# Tuning a nanobody against a viral ParE-like toxin domain

The target was a viral ParE-like toxin domain-containing protein.

Target sequence: MKKQVQLINGNFMRLHYKPQKKIIEKATKVANDFVSGTVRPRKLSNGLFQVLDISRTERIVIDKEKQIHLMSHEKYNDFVNQR

Starting nanobody: QVQLQESGGGSVQPGGSLTLSCAASGYTFNNRIMGWFRQAPGKENEGVAAILIAFDLTTYADSVKGRFTISRDNAKDTVYLRMNSLKPEDTAIYYCASGFSLSLRRSDFRYWGQGTQVTVSS

The predicted pose of the binder on its target:
């Protein structure tokens, strides 16, 4: 079963790995700020994804269906290289 | 529509043990961040422990680390606080809460139970 965490306003963030405590705390805050409209993600050059940086290696990815994903460096590279 | 109901409070002697329970309802338990907070007479509400259910990731206040354990039973939609080596300063009303960040800050928690009294005295 896919793991996820509840965000505000009926949204969810899918968790693609087990994050460190500091990372999940920051990621849930940033994801909730995104859901509330107070932060704006950057767009990747392929046009398929938007990204919010959590650390040097961990990212929140918003896909074209507007699903919210927390990814490690490895998972991020694998995910964004899909076509 | 989230409802939280604590139970298991009571009186114990110093050095004793007690386990609190918090039954949760209203939506999917596995997606929750749950916490325990307490308020002693004349003191501010403080976070005690919190858990991200999906990964069993826990955090604790320094004052209870090594003595208290937060855990969950997904089959019963219930979170527990096992309290060992209880001290008089642990006397407080304990509250179960659910929120949107894995932290011990009260402002990160939106839904609250009604509280259960824990009294540690000889």
């Amino acid at each position: 079963m896919k793991k996820q965490v509840q965000l505000i306003n009926g949204n969810f963030m899918r968790l693609h790995y087990k994050p460190q405590k500091k990372i999940i705390e920051k990621a849930t805050k940033v994801a909730n700020d995104f859901v509330s409209g107070t932060v704006r993600p950057r767009k990747l050059s392929n046009g398929l994804f938007q990204v919010l940086d959590i650390s040097r290696t961990e990212r929140i990815v918003i896909d074209k269906e507007k699903q919210i994903h927390l990814m490690s460096h490895e998972k991020y590279n694998d995910f964004v290289n899909q076509r | 529509q989230v409802q939280l109901q604590e139970s298991g409070g009571g009186s114990v002697q110093p050095g004793g043990s007690l386990t609190l329970s918090c039954a949760a309802s209203g939506y999917t338990f596995n997606n929750r961040i749950m916490g325990w907070f307490r308020q002693a007479p004349g003191k501010e509400n403080e976070g005690v422990a919190a858990i991200l259910i999906a990964f069993d990731l826990t955090t604790y206040a320094d004052s209870v680390k090594g003595r208290f354990t937060i855990s969950r039973d997904n089959a019963k939609d219930t979170v527990y606080l096992r309290m060992n080596s209880l001290k008089p300063e642990d006397t407080a009303i304990y509250y179960c809460a659910s929120g949107f960040s894995l932290s011990l800050r009260r402002s990160d928690f939106r839904y609250w139970g009604q509280g259960t009294q824990v009294t540690v005295s000889s």

Every structure and every effect on binding described here came from computation, and none was measured in an experiment.

## Round 1: I33T

The mutation I33T, in the nanobody's CDR1 (numbered sequentially along the chain), made binding far less likely, by the model. Ile33 had rested against Val5 in a strand of the target, but the threonine variant could not be placed with confidence. Threonine is smaller and carries a hydroxyl, which probably suited this nonpolar contact poorly. The starting design remained the current lead.

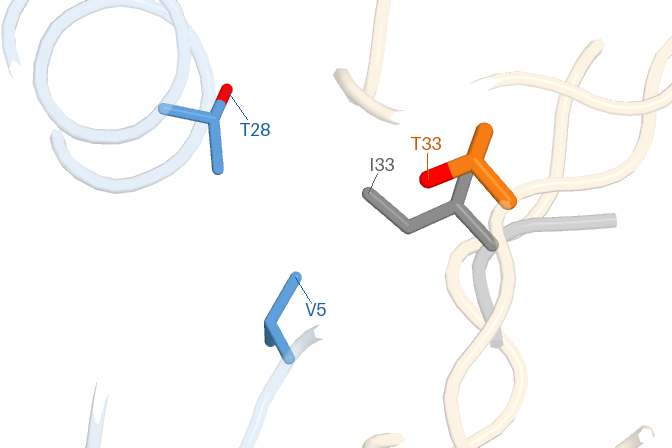
I33T near target Val5 and Thr28, with the old side chain in gray, the new one in orange and target residues in blue. Only one of the repeated predictions is pictured each time, with dashes for its possible hydrogen bonds; only those that persist from model to model count as bonds in the text.

## Round 2: N30G/I33V

With N30G/I33V, both in CDR1, the nanobody was much less likely to bind in the model. Asn30 had only grazed target Gln4, while Ile33 supplied the contact with target Val5. No reliable complex emerged. Valine is nonpolar but one carbon short of isoleucine, so lost reach may have mattered, though glycine could also have loosened the loop.

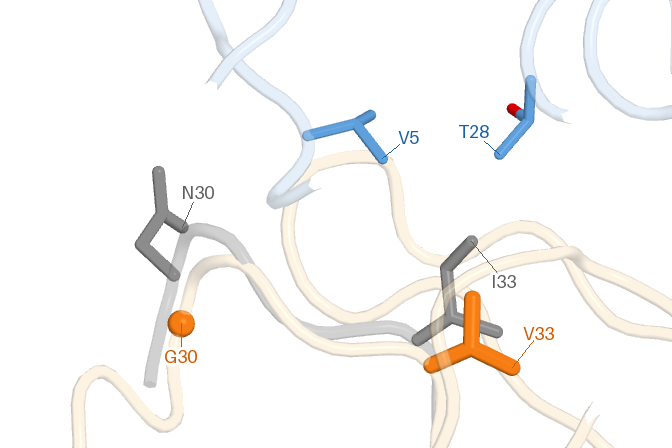
N30G/I33V, with target Val5 and Thr28.

## Round 3: S101I

S101I, in CDR3, raised the predicted likelihood of binding and became the current lead. Ser101 had formed a hydrogen bond with Thr28 on the target's helix. Isoleucine instead lay against Thr28 and Lys29, and the nanobody's Leu57 picked up a contact with target Ile24. Threonine's methyl group and lysine's long carbon chain both offer nonpolar surface, and covering it was apparently worth more than the hydrogen bond.

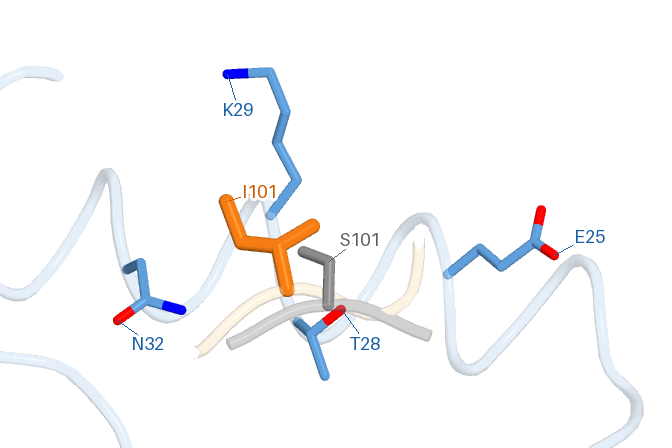
S101I beside target Glu25, Thr28, Lys29 and Asn32.

## Round 4: F100R

The model judged the CDR3 mutation F100R far less likely to bind than the current lead. Phe100 had covered target Gln6, Leu7 and Ile8 while its backbone hydrogen-bonded to target Asn32. With arginine, the binding arrangement was uncertain. A flexible, charged side chain was plausibly a poor substitute for a flat ring on this largely nonpolar patch.

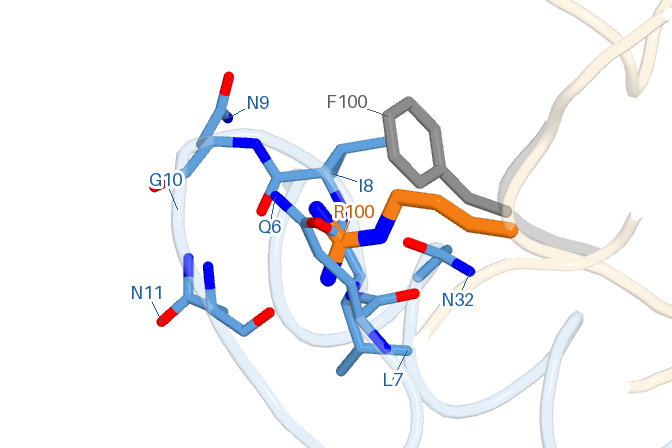
F100R laid onto the earlier design's pose, near target Gln6, Leu7, Ile8 and Asn32.

## Round 5: F55N/L102N

Binding became much less likely, by the model, with F55N/L102N. Phe55 in CDR2 had reached target Lys3, Leu15, Tyr17, Lys18 and Pro19. Leu102 in CDR3 had leaned on target Glu25 and made a backbone hydrogen bond to target Thr28. The variant had no dependable placement, perhaps because small polar amides could not replace these hydrophobic side chains. Either mutation, or both, could have been responsible.

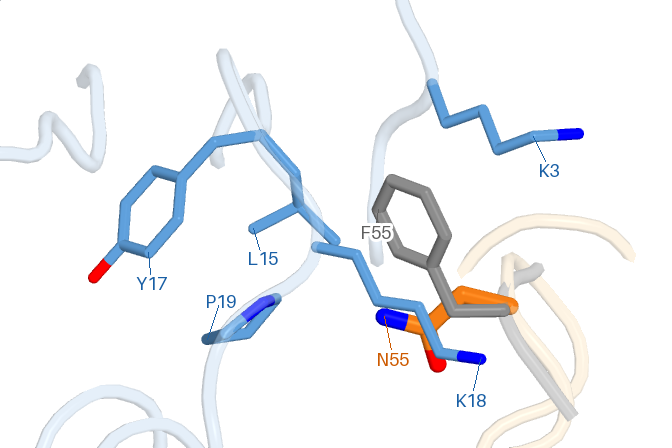
F55N laid onto the earlier design's pose, among target Lys3, Leu15, Tyr17, Lys18 and Pro19.

## Round 6: L57I/T59Y

The CDR2 pair L57I/T59Y made the design more likely to bind, according to the model, and took over as the current lead. Ile57 kept leucine's contacts with target Lys18, Pro19 and Ile24 and added Lys21. Tyr59 retained threonine's contact with target Lys21 and hydrogen bond to Glu25, while also lying against Glu25 and hydrogen-bonding to the Lys21 backbone. Both seemed to fit the helix more fully, so neither could take sole credit.

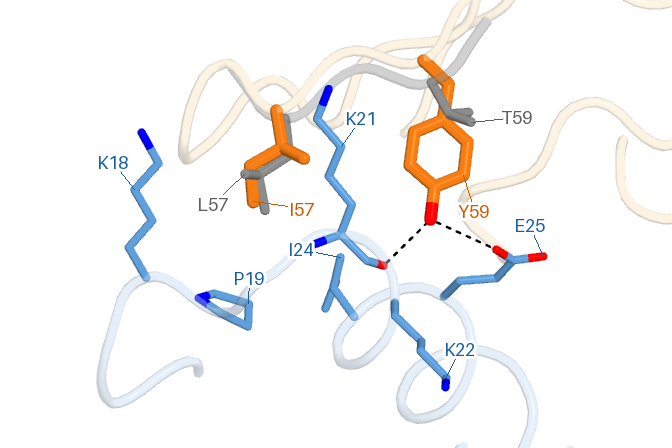
L57I/T59Y beside target Lys18, Pro19, Lys21, Ile24 and Glu25.

## Round 7: Y27Q/F100G

Y27Q/F100G left the nanobody far less likely to bind in the model. In CDR1, Tyr27 had touched target Gln6, whereas Gln27 found no consistent partner. Gly100 preserved the backbone hydrogen bond to target Asn32 but lost the ring's contacts with Gln6, Leu7 and Ile8. That bond was evidently not enough once both aromatic side chains had left this strand.

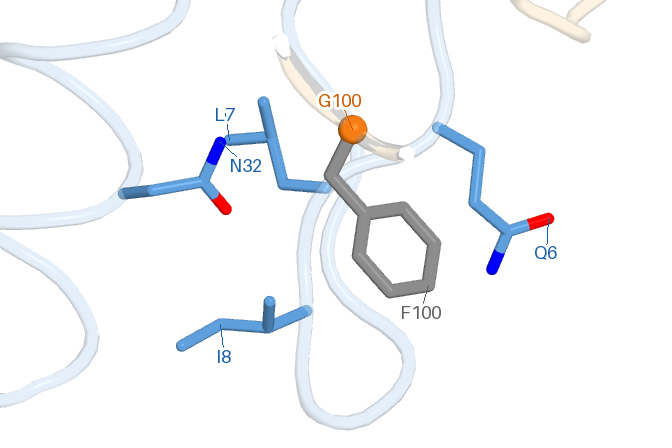
F100G, with target Gln6, Leu7, Ile8 and Asn32.

## Round 8: Y59W/I101D

The predicted chance of binding fell sharply with Y59W/I101D. Trp59 lost tyrosine's hydrogen bond to the target's Lys21 backbone, kept the other contacts and reached target Ile24. Asp101 traded isoleucine's nonpolar contact with target Lys29 for hydrogen bonds to that residue's backbone and to Asn32.

Elsewhere, the nanobody's Arg32 gained a hydrogen bond to target Gln6, and its Arg105 lost a salt bridge to target Glu25. The new bonds may not have repaid the cost of pulling a charged aspartate away from water, although tryptophan could have shared the blame.

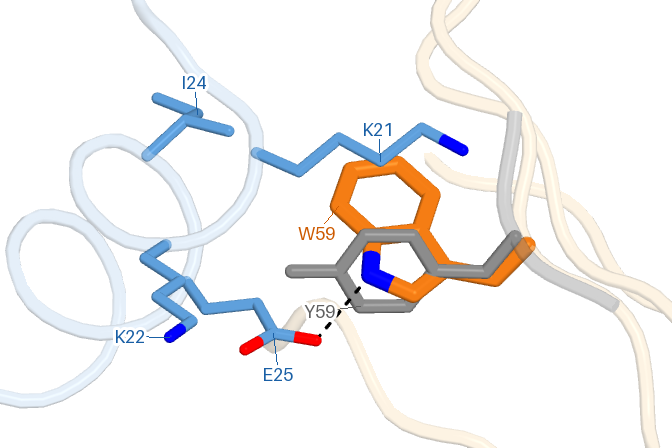
Y59W near target Lys21, Lys22, Ile24 and Glu25.

## Round 9: F55Y/F100G

By the model, F55Y/F100G was much less likely to bind, and its position on the target was unresolved. Tyrosine added a hydroxyl to the ring that had sat among target Leu15, Tyr17 and Pro19, while glycine removed the ring covering target Leu7 and Ile8. Because F100G had already appeared in a large drop, this round said little about tyrosine itself.

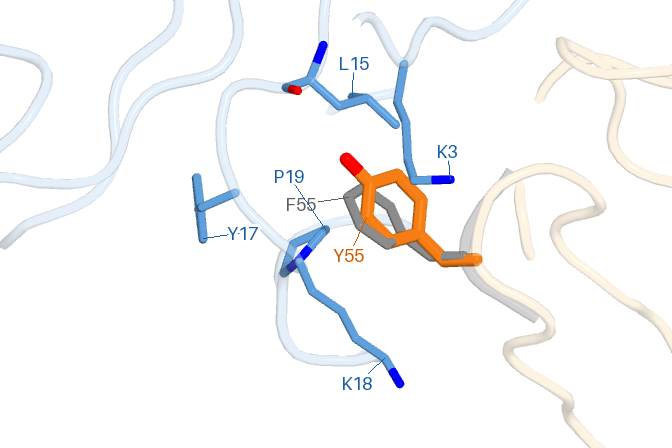
F55Y laid onto the earlier design's pose, near target Lys3, Leu15, Tyr17, Lys18 and Pro19.

## Round 10: L52F/I101W

Combining L52F and I101W greatly reduced the modelled likelihood of binding. Leu52 in CDR2 had bridged Val5 on the target's strand and Ile24 on its helix, and Ile101 had rested on target Lys29. No convincing complex formed with the aromatic replacements. Both were hydrophobic but bulkier, so crowding at either site was a reasonable suspicion.

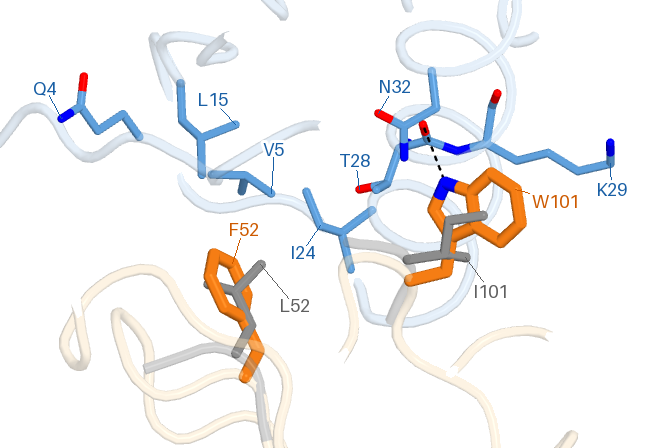
L52F/I101W, with target Val5, Leu15, Ile24, Thr28, Lys29 and Asn32.

## Round 11: A54E/Y59Q

A54E/Y59Q, both in CDR2, was far less likely to bind than the current lead, by the model. Ala54 had touched target Lys3 and hydrogen-bonded to it through the backbone, while Tyr59 had engaged target Lys21 and Glu25. Glutamate beside a lysine might look attractive, but the variant could not be positioned reliably, leaving no evidence of a salt bridge and no clear culprit.

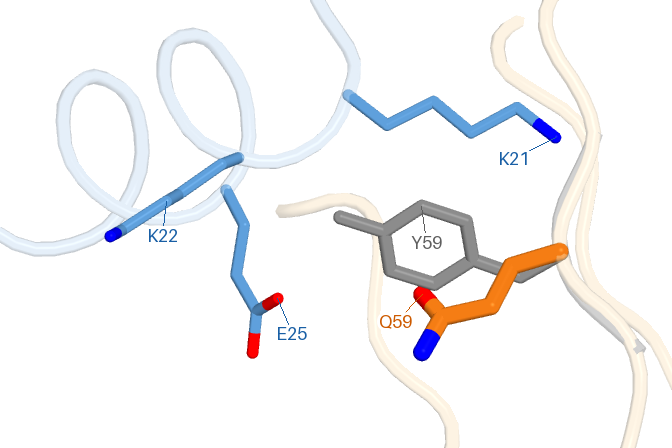
Y59Q laid onto the earlier design's pose, beside target Lys21, Lys22 and Glu25.

## Round 12: N30S

N30S left the predicted likelihood of binding essentially unchanged and was not carried forward. Serine, like asparagine, only brushed target Gln4. This tolerance hinted that I33V had been the costlier half of round 2, though serine and glycine affect a backbone differently.

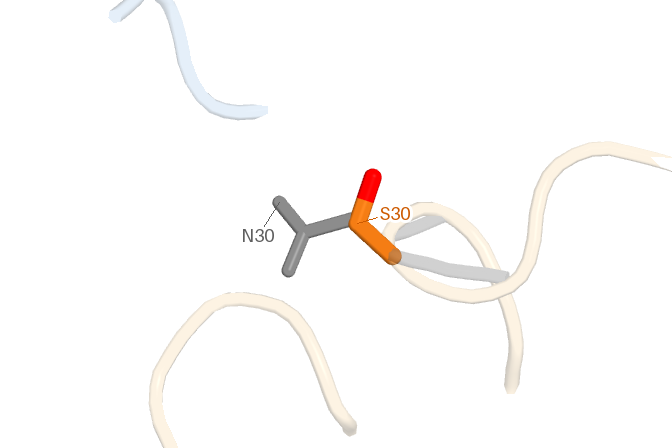
N30S, with no target residue close enough to be drawn.

## Round 13: F55L/Y59R

The model made binding much less likely with F55L/Y59R and offered no trustworthy arrangement of the two proteins. Leucine kept position 55 hydrophobic but lacked the broad ring that had spanned target Lys3, Leu15 and the Tyr17 to Pro19 loop. Arginine replaced Tyr59 near target Glu25, a potential partner, but also near the like-charged Lys21. Lost coverage or repulsion could each have contributed.

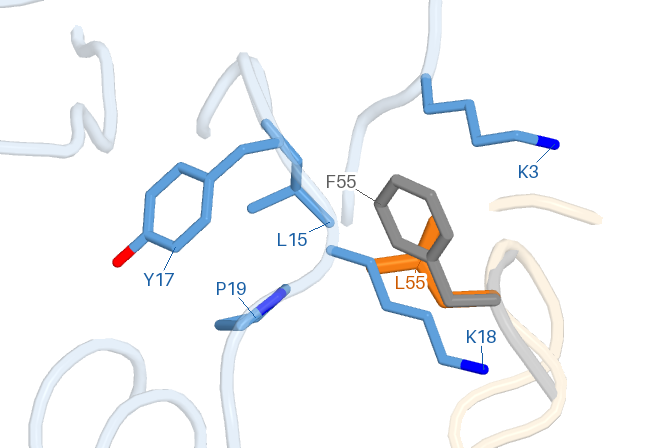
F55L laid onto the earlier design's pose, among target Lys3, Leu15, Tyr17, Lys18 and Pro19.

## Round 14: L52F/F55S

With L52F/F55S, the modelled odds of binding dropped steeply. Leu52 had met target Val5 and Ile24, and Phe55 had covered target Leu15 and the nearby loop. Where the variant would sit was unclear. A ring added at position 52 apparently could not make up for one removed at 55, and may have caused crowding of its own.

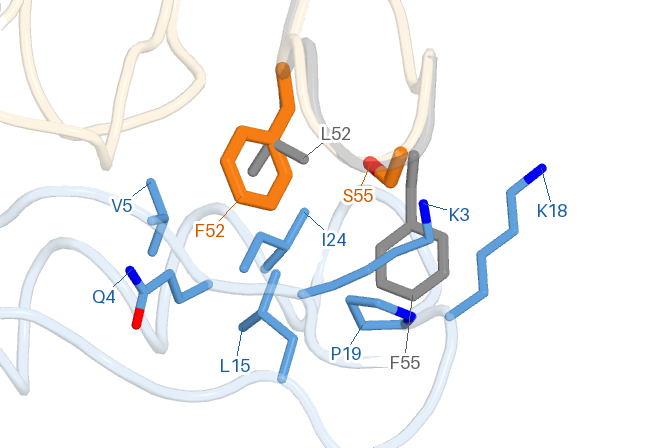
L52F/F55S laid onto the earlier design's pose, near target Val5, Leu15, Lys18, Pro19 and Ile24.

## Round 15: L52F/Y59K

L52F/Y59K came out far less likely to bind in the model, with no settled placement. Lysine gave up Tyr59's ring and hydroxyl and put a positive charge near target Lys21. Phenylalanine again replaced the leucine between target Val5 and Ile24. Every variant carrying L52F had fared badly, suggesting limited room there, but the mutation was never tested alone.

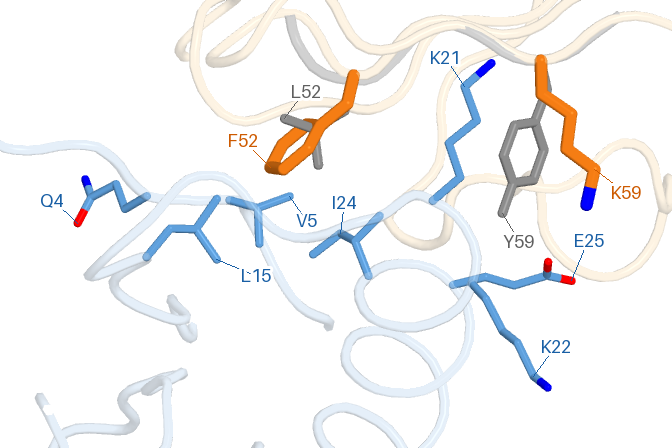
L52F/Y59K laid onto the earlier design's pose, with target Val5, Lys21, Ile24 and Glu25.

## Round 16: I33T

Tried on the current lead, I33T again made binding much less likely, by the model. Ile33 had still been touching target Val5, and threonine once more yielded no reliable complex. The gains elsewhere had seemingly not reduced the need for a full-sized nonpolar side chain here.

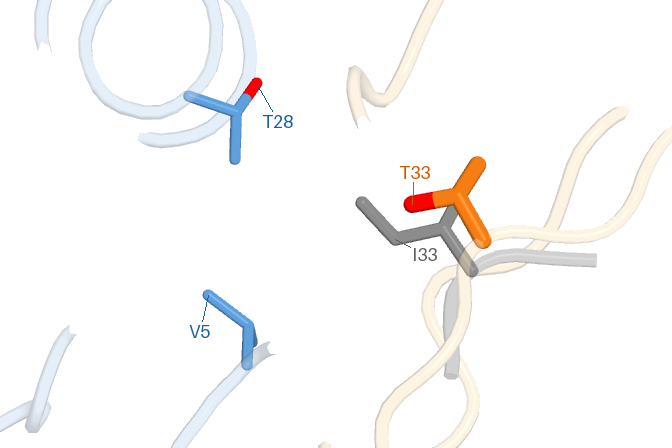
I33T beside target Val5 and Thr28.

## Round 17: A54V/Y59T

A54V/Y59T was more likely to bind, by the model, and became the current lead. Val54 stayed against target Lys3 but lost alanine's backbone hydrogen bond. Position 59 returned to its original threonine, which now only skimmed target Lys21 and Glu25. The nanobody's Leu102 gained a contact with target Glu25, while its Thr58 lost a backbone hydrogen bond to Lys21 and its Arg105 lost the salt bridge to Glu25.

These contacts did not readily explain the gain. Valine may have covered the lysine's carbon chain better, but its effect was not isolated.

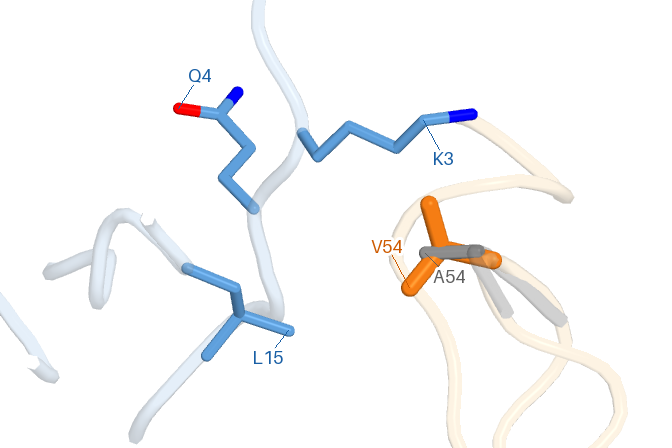
A54V near target Lys3, Gln4 and Leu15.

## Round 18: V54N/F100G

The likelihood of binding plunged in the model with V54N/F100G. Asparagine put a polar amide where Val54 had touched target Lys3, and glycine stripped away the ring over target Gln6, Leu7 and Ile8. The complex could not be predicted with confidence. The result matched the other F100G variants, so asparagine's own effect remained unknown.

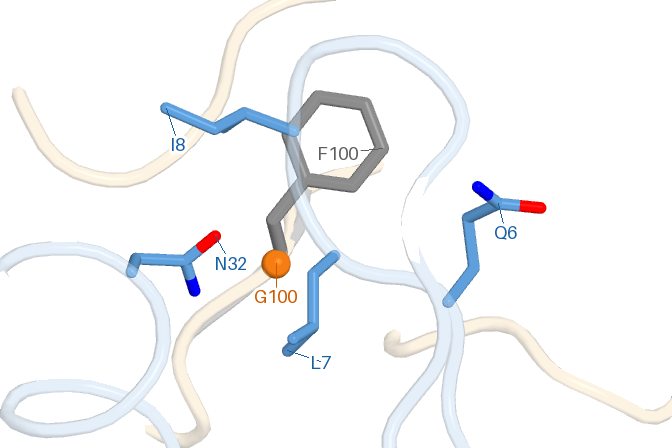
F100G beside target Gln6, Leu7, Ile8 and Asn32.

## Round 19: R32K/T59F

R32K/T59F was about as likely to bind as the current lead, by the model, and was not kept. In CDR1, Arg32 had touched and hydrogen-bonded to target Gln6, whereas lysine made no lasting contact. Phe59 settled against target Lys21 and Glu25 more fully than threonine had. The nanobody's Thr58 regained its backbone hydrogen bond to target Lys21, and its Leu102 shifted from target Glu25 to Ile24. Gains and losses may have cancelled, or both may have been minor.

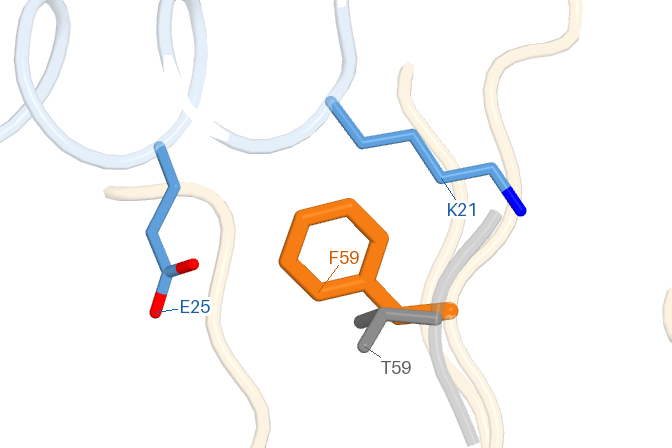
T59F beside target Lys21 and Glu25.

## What this target wants from a binder

The best design was the lead from round 17, which differed from the start by A54V/L57I/S101I. By the model, it was far more likely to bind than the starting nanobody, and its interface was predicted with confidence.

Final nanobody: QVQLQESGGGSVQPGGSLTLSCAASGYTFNNRIMGWFRQAPGKENEGVAAILIVFDITTYADSVKGRFTISRDNAKDTVYLRMNSLKPEDTAIYYCASGFILSLRRSDFRYWGQGTQVTVSS

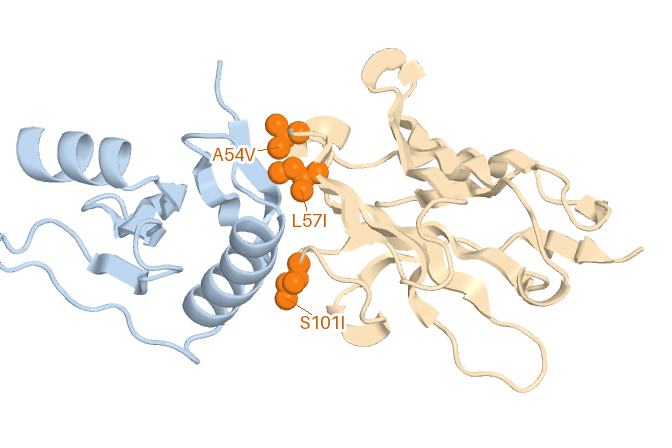
The whole final complex, with the target in pale blue, the nanobody in pale orange and side chains that differ from the start as orange spheres.

The predictions favored well-fitted hydrophobic side chains across the target's strands, loop and helix. The clearest evidence came from single mutations, which supported Ile33 against target Val5 and Thr28, Phe100 over target Gln6, Leu7 and Ile8, and Ile101 along target Thr28, Lys29 and Asn32.

Paired mutations suggested keeping Phe55 against target Leu15 and the Tyr17 to Pro19 loop, and Leu52 between target Val5 and Ile24. The nanobody's Val54, Ile57 and Leu102 extended this nonpolar surface, though none was tested alone. Polar support came from its Asn31 backbone and Arg32, both bonded to target Gln6, and from backbone hydrogen bonds at positions 100 and 102. Position 30 accepted serine, and designs with threonine, tyrosine or phenylalanine at 59 all held up.

The predictions argued against threonine at 33, against arginine or glycine at 100 and, more tentatively, against replacing Phe55, enlarging Leu52 or putting aspartate or tryptophan at 101. Extra hydrogen bonds were no guarantee of progress, and the salt bridge from Arg105 to target Glu25 was dispensable in the model.